Tuning an antibody Fv against RNA polymerase subunit 8B

The target is subunit 8B of DNA-directed RNA polymerases II, IV and V, from Solanaceae: MDAFHFDEIIKVLKVDADGKKYDKVSRIEAESSDGATSFQLDIHSELYPMKRKELYRMVISTSLHMDGSAATSYPPEGKSLADKFEYIVHGLVYKVSMDGSGPDKKVVVYVSFGGLQLMLKSDPLKAQKFKLDQKLFLLLRKMVK

The starting Fv has a heavy chain (HC) and a light chain (LC), each numbered sequentially: VH: EVQLVESGGGLVQPKGSLKLSCAASGFYFDFFIMNWVRQAPGKGLEWVARIRKKSDGGVTYYADSVKDRFTISRDDSQSMLYLQMNNLKTEDTAMYYCVRYFSDYWGQGTSVTVSS VL: DIQMTQSPASLSASVGETVTITCRASGNINKDLAWFQQKQGKSPQLLVYNANSLDDGVPSRFSGSGSGTQYSLKINSLQPEDFGSYYCQHDGGSHWTFGGGTKLEIK

Predicted starting complex, target first:
């Protein structure tokens, strides 16, 4: 799927770990269940509160089409990723860098969603689709059973 | 609720074989790295094997003590984790636990005894 | 490969005392360390992840600390239910490494 850059289950490990609380925003720290990715994400916590230990499906995509196609139009109602997710923000990749060297190096991707930050650190193969100046949607759904 | 239920343990003679199973429920199994951990009677915890999710190639890792004798595998359609144990030795006698990534949920274990 | 050296191997203490269990890694593990409690006949239960973060439902008398190669689990005001075995785990690589364990006995 060309549009899907990330589609993983993530576990919230920390919320506001530095002890500071910004108005209506929380900084979460999380890790994917496949062990490949860790990240910090600023979230609109009054709109979408996230708590430690909770699992979420997180999708990062250039398109809202459910099949992950790179179509340039908005999908029809009922065919949108937005219809399957609870929290959706649109943003821009403003930095891509490397952390470390050799076989243990990681790609670090920075995305801004209207001033709220995602910093995503991942294995190079998992992050290879992220490019500077790319516009992306971030979608979250809480996983309950 | 998250559940991991191991089965297939028992008494087996040295050089014998045994296949352990772990039935997972209450979470999206196919997204997770899965592990086996064992504990010999009266001893500590020892990591045995790991399998990555199949969309990442299903890469497997083994402790040196079991390499080339044990095979970890998974069936994501049935949410099952397996451990095929061949050429068993008395030092393989242990309780075997199924553990998901994050180590936040462990099964109750299945007992393997390797004895003449 | 990272080796985890846990001490002491056993420990006896009275209710109300404070005890400390330590783990030393053979190389820097960058706080990729967890602590587990195992009661007799039960599966291990996660207490601490990322060196110093308590799992949900763990009493605040437990605390984890450390960085680099040196890590500790502290139990303040020891209670009867804290009896059991404790293990550290390095979880930051392609495989897990456990410390040798500490058996905590209540006088």
């Amino acid at each position: 799927m060309d549009a899907f850059h990330f589609d993983e289950i993530i576990k919230v490990l920390k919320v506001d770990a530095d002890g500071k609380k910004y108005d209506k925003v929380s900084r979460i720290e999380a890790e994917s269940s496949d062990g490949a990715t860790s990240f910090q994400l600023d979230i609109h916590s009054e709109l979408y509160p996230m708590k430690r230990k909770e699992l979420y499906r997180m999708v990062i995509s250039t398109s809202l089409h459910m099949d992950g196609s790179a179509a340039t139009s908005y999908p029809p109602e009922g065919k949108s990723l937005a219809d399957k997710f609870e929290y959706i923000v649109h943003g821009l990749v403003y930095k891509v860098s490397m952390d470390g060297s050799g076989p243990d190096k990681k790609v670090v991707v920075y995305v801004s969603f209207g001033g709220l930050q995602l910093m995503l650190k991942s294995d190079p193969l998992k992050a290879q689709k992220f490019k500077l100046d790319q516009k992306l949607f971030l979608l979250l759904r809480k996983m309950v059973k | 609720e998250v559940q991991l239920v191991e089965s297939g343990g028992g008494l087996v003679q040295p050089k014998g074989s045994l296949k352990l199973s772990c039935a997972a429920s209450g979470f999206y199994f196919d997204f997770f790295i899965m592990n086996w951990v064992r504990q010999a009677p009266g001893k500590g915890l020892e990591w045995v094997a790991r399998i990555r999710k199949k969309s990442d190639g299903g890469v497997t890792y083994y402790a040196d003590s079991v390499k080339d004798r044990f095979t970890i595998s998974r069936d994501d359609s049935q949410s099952m984790l397996y451990l095929q144990m061949n050429n068993l030795k008395t030092e393989d006698t242990a309780m075997y636990y199924c553990v998901r990534y994050f180590s936040d949920y462990w099964g109750q274990g299945t007992s393997v005894t390797v004895s003449s | 490969d990272i080796q985890m050296t846990q001490s002491p191997a056993s420990l006896s203490a009275s209710v109300g005392e404070t005890v400390t269990i330590t783990c030393r890694a053979s190389g820097n593990i960058n706080k990729d360390l967890a602590w587990f409690q195992q009661k007799q006949g039960k599966s291990p239960q996660l207490l601490v992840y990322n060196a110093n973060s308590l799992d949900d439902g763990v009493p605040s008398r437990f605390s984890g600390s450390g960085s680099g190669t040196q890590y500790s689990l502290k139990i303040n005001s020891l209670q009867p239910e804290d009896f059991g075995s404790y293990y550290c785990q390095h979880d930051g690589g392609s495989h897990w490494t456990f410390g040798g364990g500490t058996k905590l006995e209540i006088k």

Every structure and every effect on binding described here comes from computation, and none has been measured.

What happens when HC F31Y, K53R and D56Y are made together? Computed binding goes up, and this variant becomes the current lead. HC Y31 keeps the phenylalanine's contacts with target E8, I9 and S33 and adds a hydrogen bond to target D7. HC R53 reaches the backbone of target D7 and retains the salt bridge to target E8, though not the one to D34. HC Y56 gives up a salt bridge with target K126 but lies against target D34, A36 and K126, removing a negative charge from beside D34. These changes plausibly suit an acidic patch, although their contributions cannot be separated.

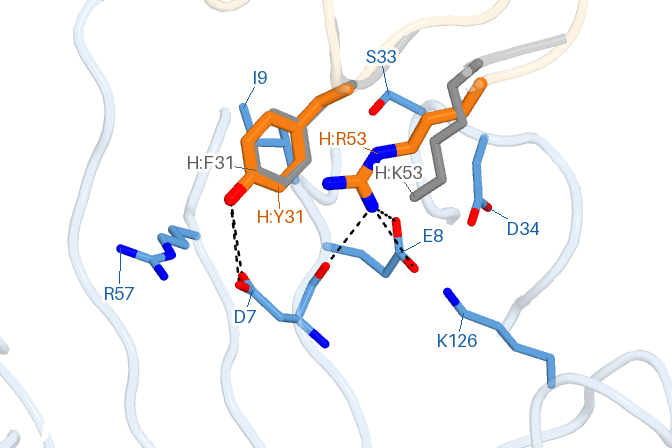
HC F31Y and K53R are shown with old side chains in gray, new ones in orange, and target residues including D7, E8 and D34 in blue. These views use one predicted model apiece and draw its polar contacts as dashes; the text goes by what most predictions agree on, which may be fewer bonds.

How does the current lead respond to HC G26R with LC Y49F and D55R? The combination is predicted to be strongly deleterious. LC D55 forms a salt bridge with target K53, whereas arginine brings a like charge and hardly meets it. LC F49 still rests against target L13 and K53 but has no hydroxyl to bond with target R52. HC position 26 only grazes target K145 either way, so the LC losses are the likelier cause.

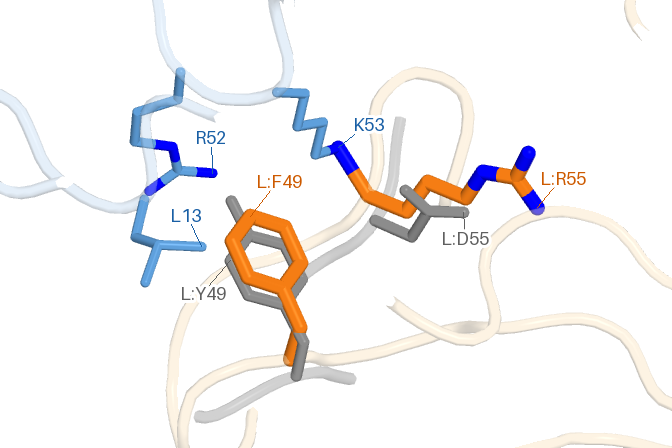
LC Y49F and D55R appear beside target L13, R52 and K53.

What about HC Y28L and Y101I with LC D55E? This variant is far inferior by the score. HC Y101 hydrogen bonds to target E31 and lies across E31, S33 and G35, of which isoleucine reaches only S33. HC L28 keeps target M143 but loses I9. LC E55 preserves the negative charge yet loses the salt bridge to target K53, a reminder that side chain length matters too.

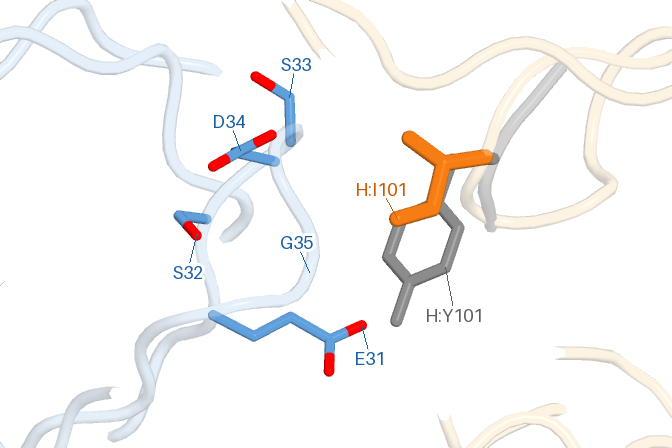
HC Y101I is drawn with the target stretch from E31 to G35.

Where do HC Y31D and LC S53D and L54V take the design? Computed binding goes down sharply, and the model cannot place the Fv reliably, so the new contacts are unknown. In the current lead, HC Y31 sits against target D7, E8 and I9. Aspartate would remove the ring and put a negative charge beside two others, making it a plausible but unproven cause.

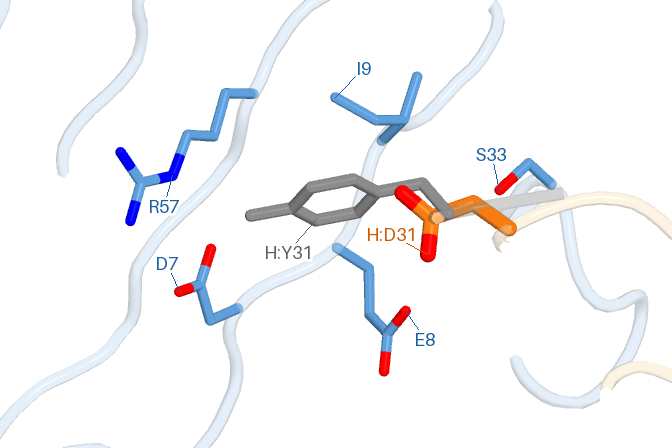
HC Y31D is shown among target D7, E8, I9, S33 and R57.

How do HC F32Y, R52Y and Y101D fare? They are computed to be highly unfavorable, with no dependable binding arrangement. Judging from the current lead, HC D101 would trade a hydrogen bond with target E31 for repulsion. HC Y32 would add a polar group near target I9, and HC Y52 might lose the arginine's bond to the backbone of target D34.

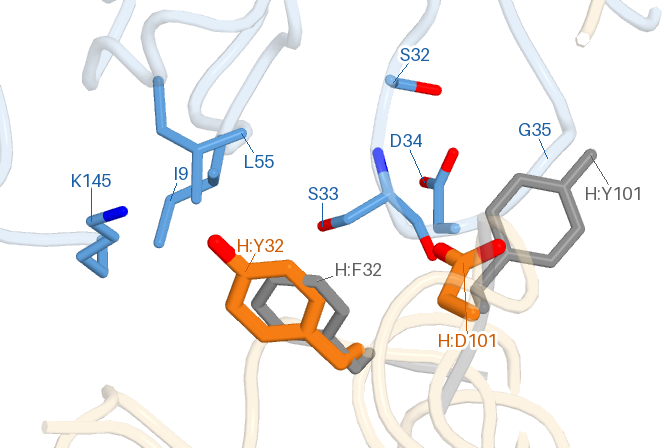
HC F32Y and Y101D are laid onto the earlier design's pose, near target I9, S33 and G35.

What does HC Y28V do alone? It is predicted to be neutral and is not carried forward. The tyrosine in this first HC loop touches target I9 and M143, while valine touches only I9. Neither the ring nor the contact with target M143 therefore seems essential.

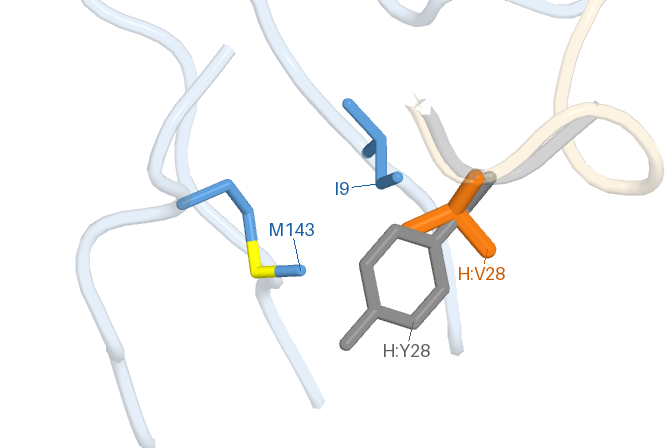
HC Y28V appears with target I9 and M143.

And LC L54R alone? Computed binding is about unchanged, so the current lead keeps leucine. The backbone of LC L54 hydrogen bonds to target R52, and with arginine only a faint contact remains. That bond apparently contributes little.

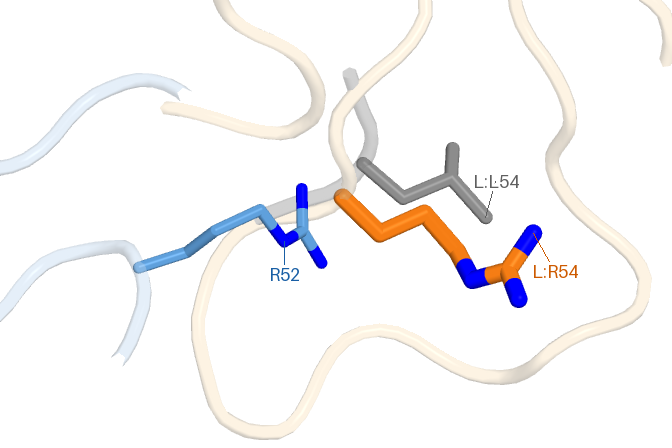
LC L54R is shown next to target R52.

What follows from HC F32Y and D104L with LC Y49F? The variant is much less likely to bind, by the model, and its position on the target is uncertain. Leucine cannot reproduce the salt bridge from HC D104 to target K11, nor phenylalanine the hydrogen bond from LC Y49 to target R52. Those losses may matter, but so may the hydroxyl added at HC position 32.

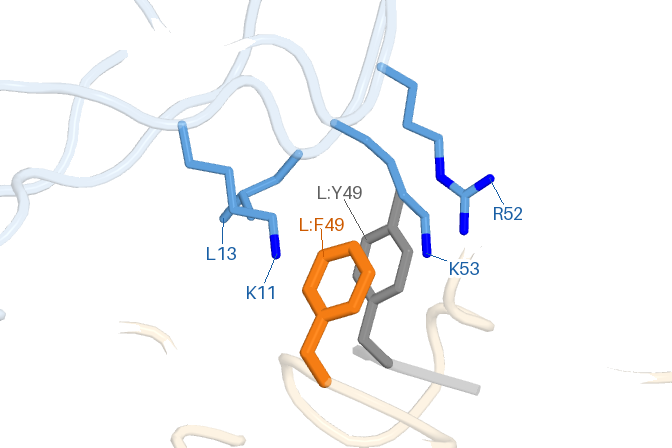
LC Y49F is drawn with target K11, L13, R52 and K53.

How does a variant carrying HC F102K and D104G with LC Y49L compare? It is far inferior by the score, and no trustworthy complex emerges. In the current lead, HC F102 nestles against target K11, E31 and S33 while HC D104 pairs with that same lysine. Adding a positive charge and deleting a negative one probably makes the third HC loop a poor partner for target K11. LC L49 also lacks the hydroxyl that bonds to target R52.

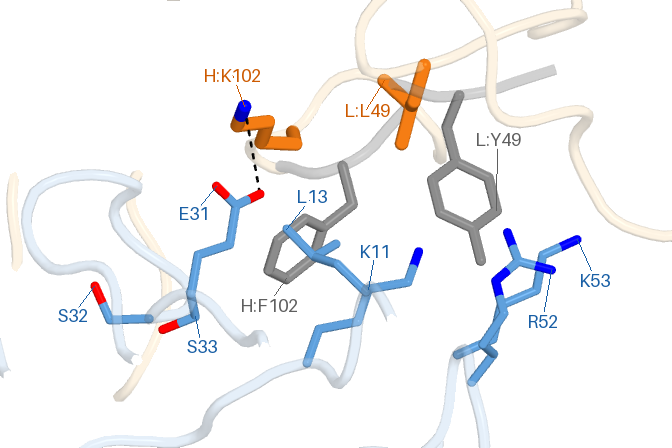
HC F102K and LC Y49L appear with target residues including K11, L13, E31 and R52.

What is the effect of HC Y31T by itself? It is predicted to be strongly deleterious, leaving the binding mode unresolved. Threonine has a hydroxyl too, but is probably too short to span target D7, E8 and I9 as tyrosine does. Since the starting phenylalanine also covers target E8 and I9, a large ring seems to be the important feature.

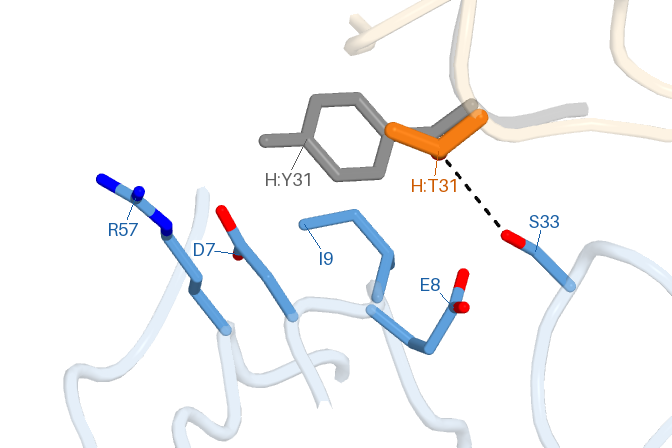
HC Y31T is shown against target D7, E8, I9, S33 and R57.

What about its neighbor, with HC F32M? Computed binding drops steeply. Phenylalanine contacts target I9 and S33, and methionine retains only S33. Being hydrophobic is apparently not enough here, as a flexible chain may not fill the space the way a flat ring does.

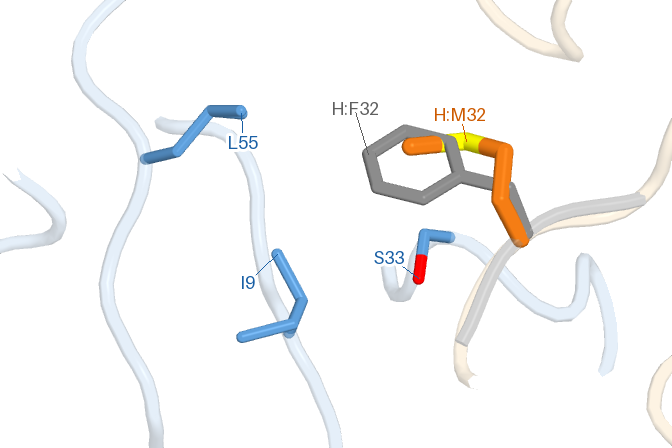
HC F32M is drawn beside target I9, S33 and L55.

What happens with HC R53K plus LC Y49S and S53T? The variant is about level by the score, and the current lead stays. HC K53 keeps the salt bridge to target E8 but loses the bond to the D7 backbone. LC S49 gives up the tyrosine's contacts with target L13, R52 and K53, while LC T53 now hydrogen bonds to target R52 and leans on target R52 and K53. The threonine may be compensating, which suggests more than one way to hold this basic patch.

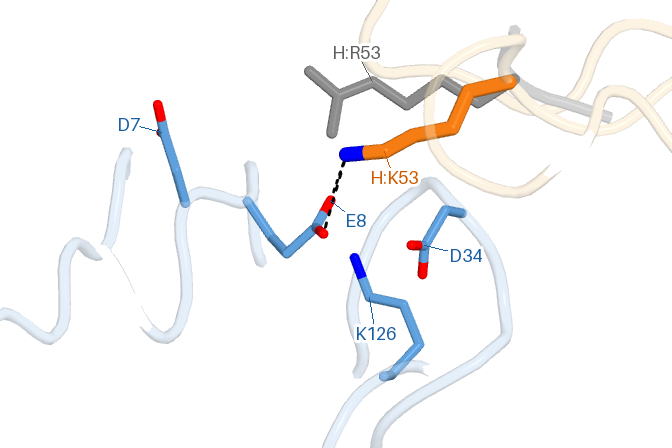
HC R53K appears with target D7, E8, D34 and K126.

How does HC F102L fare on its own? It is computed to be highly unfavorable, and the model finds no convincing placement. Leucine adds no charge, so the likely problem is the loss of the broad ring that covers target K11, E31 and S33.

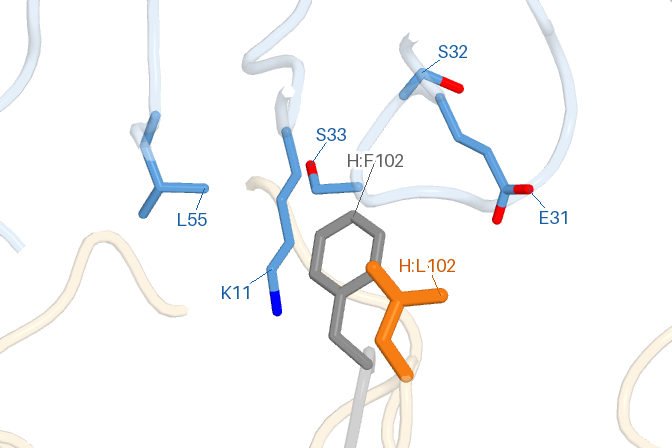
HC F102L is shown with target K11, E31, S32, S33 and L55.

What does HC I33A do? It is predicted to be beneficial, and the variant becomes the current lead. Alanine keeps both the main-chain hydrogen bond with target S33 and the contact with target D34. Nearby, HC R52 now rests against target D34 instead of bonding to its backbone, and elsewhere HC V2 meets target K145. A smaller side chain may let the loops settle differently, but the contacts do not clearly explain the gain.

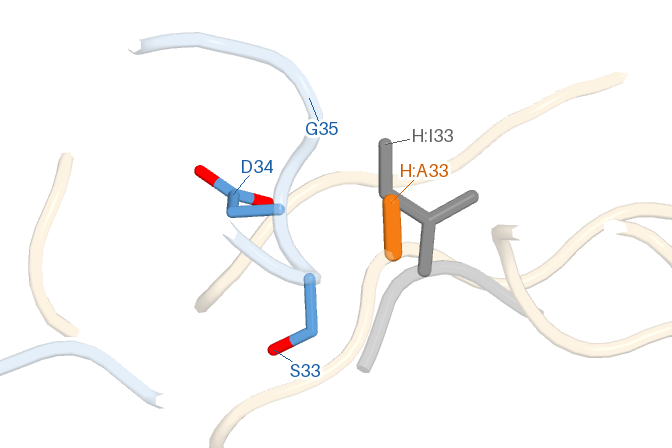
HC I33A is drawn beside target S33, D34 and G35.

What comes of HC R53N, Y101D and F102A together? The variant is much less likely to bind, by the model, and adopts a different pose. HC N53 loses the salt bridge to target E8 and bonds to the backbone of target S33 instead. HC D101 and A102 both leave target E31 and S33, the former only brushing target K11 and K53 and the latter touching target K53. Removing both rings plausibly unseats the third HC loop.

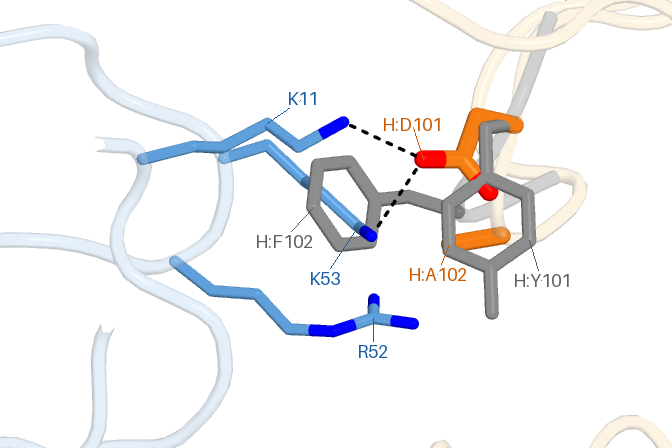
HC F102A and Y101D are shown with the old binder laid onto the new pose, near target K11, R52 and K53.

The best design overall carries HC F31Y, I33A, K53R and D56Y, and is far superior to the start by the score: VH: EVQLVESGGGLVQPKGSLKLSCAASGFYFDYFAMNWVRQAPGKGLEWVARIRRKSYGGVTYYADSVKDRFTISRDDSQSMLYLQMNNLKTEDTAMYYCVRYFSDYWGQGTSVTVSS VL: DIQMTQSPASLSASVGETVTITCRASGNINKDLAWFQQKQGKSPQLLVYNANSLDDGVPSRFSGSGSGTQYSLKINSLQPEDFGSYYCQHDGGSHWTFGGGTKLEIK

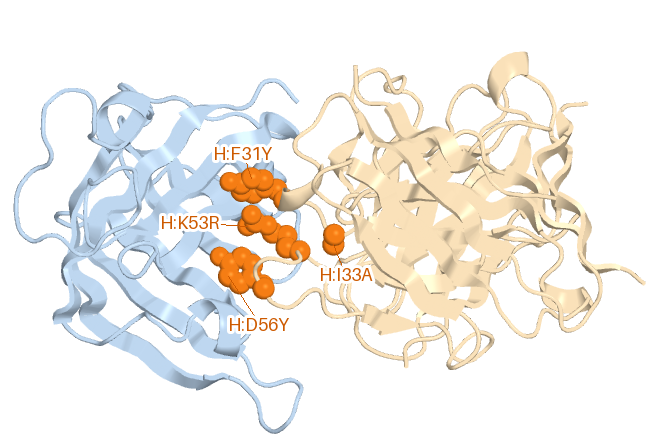
The whole final complex is shown with the target in pale blue, the binder in pale orange, and side chains that differ from the start as orange spheres.

For this target, the predictions favor aromatic rings over the target stretches D7 to K11 and E31 to G35. The clearest evidence is for HC Y31, F32 and F102, where a single nonaromatic replacement at each sharply lowers computed binding. HC Y101, bonded to target E31, probably belongs with them, although it is only changed in combination. At HC position 33, whose backbone pairs with target S33, alanine is favored over isoleucine.

Around that core, the predictions favor arginine or lysine at HC position 53 facing target E8, tyrosine at HC position 56, aspartate at LC position 55 facing target K53, and a hydrogen bond partner for target R52, though these preferences rest on combined replacements. HC position 28 tolerates valine and LC position 54 tolerates arginine. The changes to avoid, by the model, are stripping the central rings and, less certainly, putting acids beside target D7, E8 or E31 or bases beside target K11 or K53.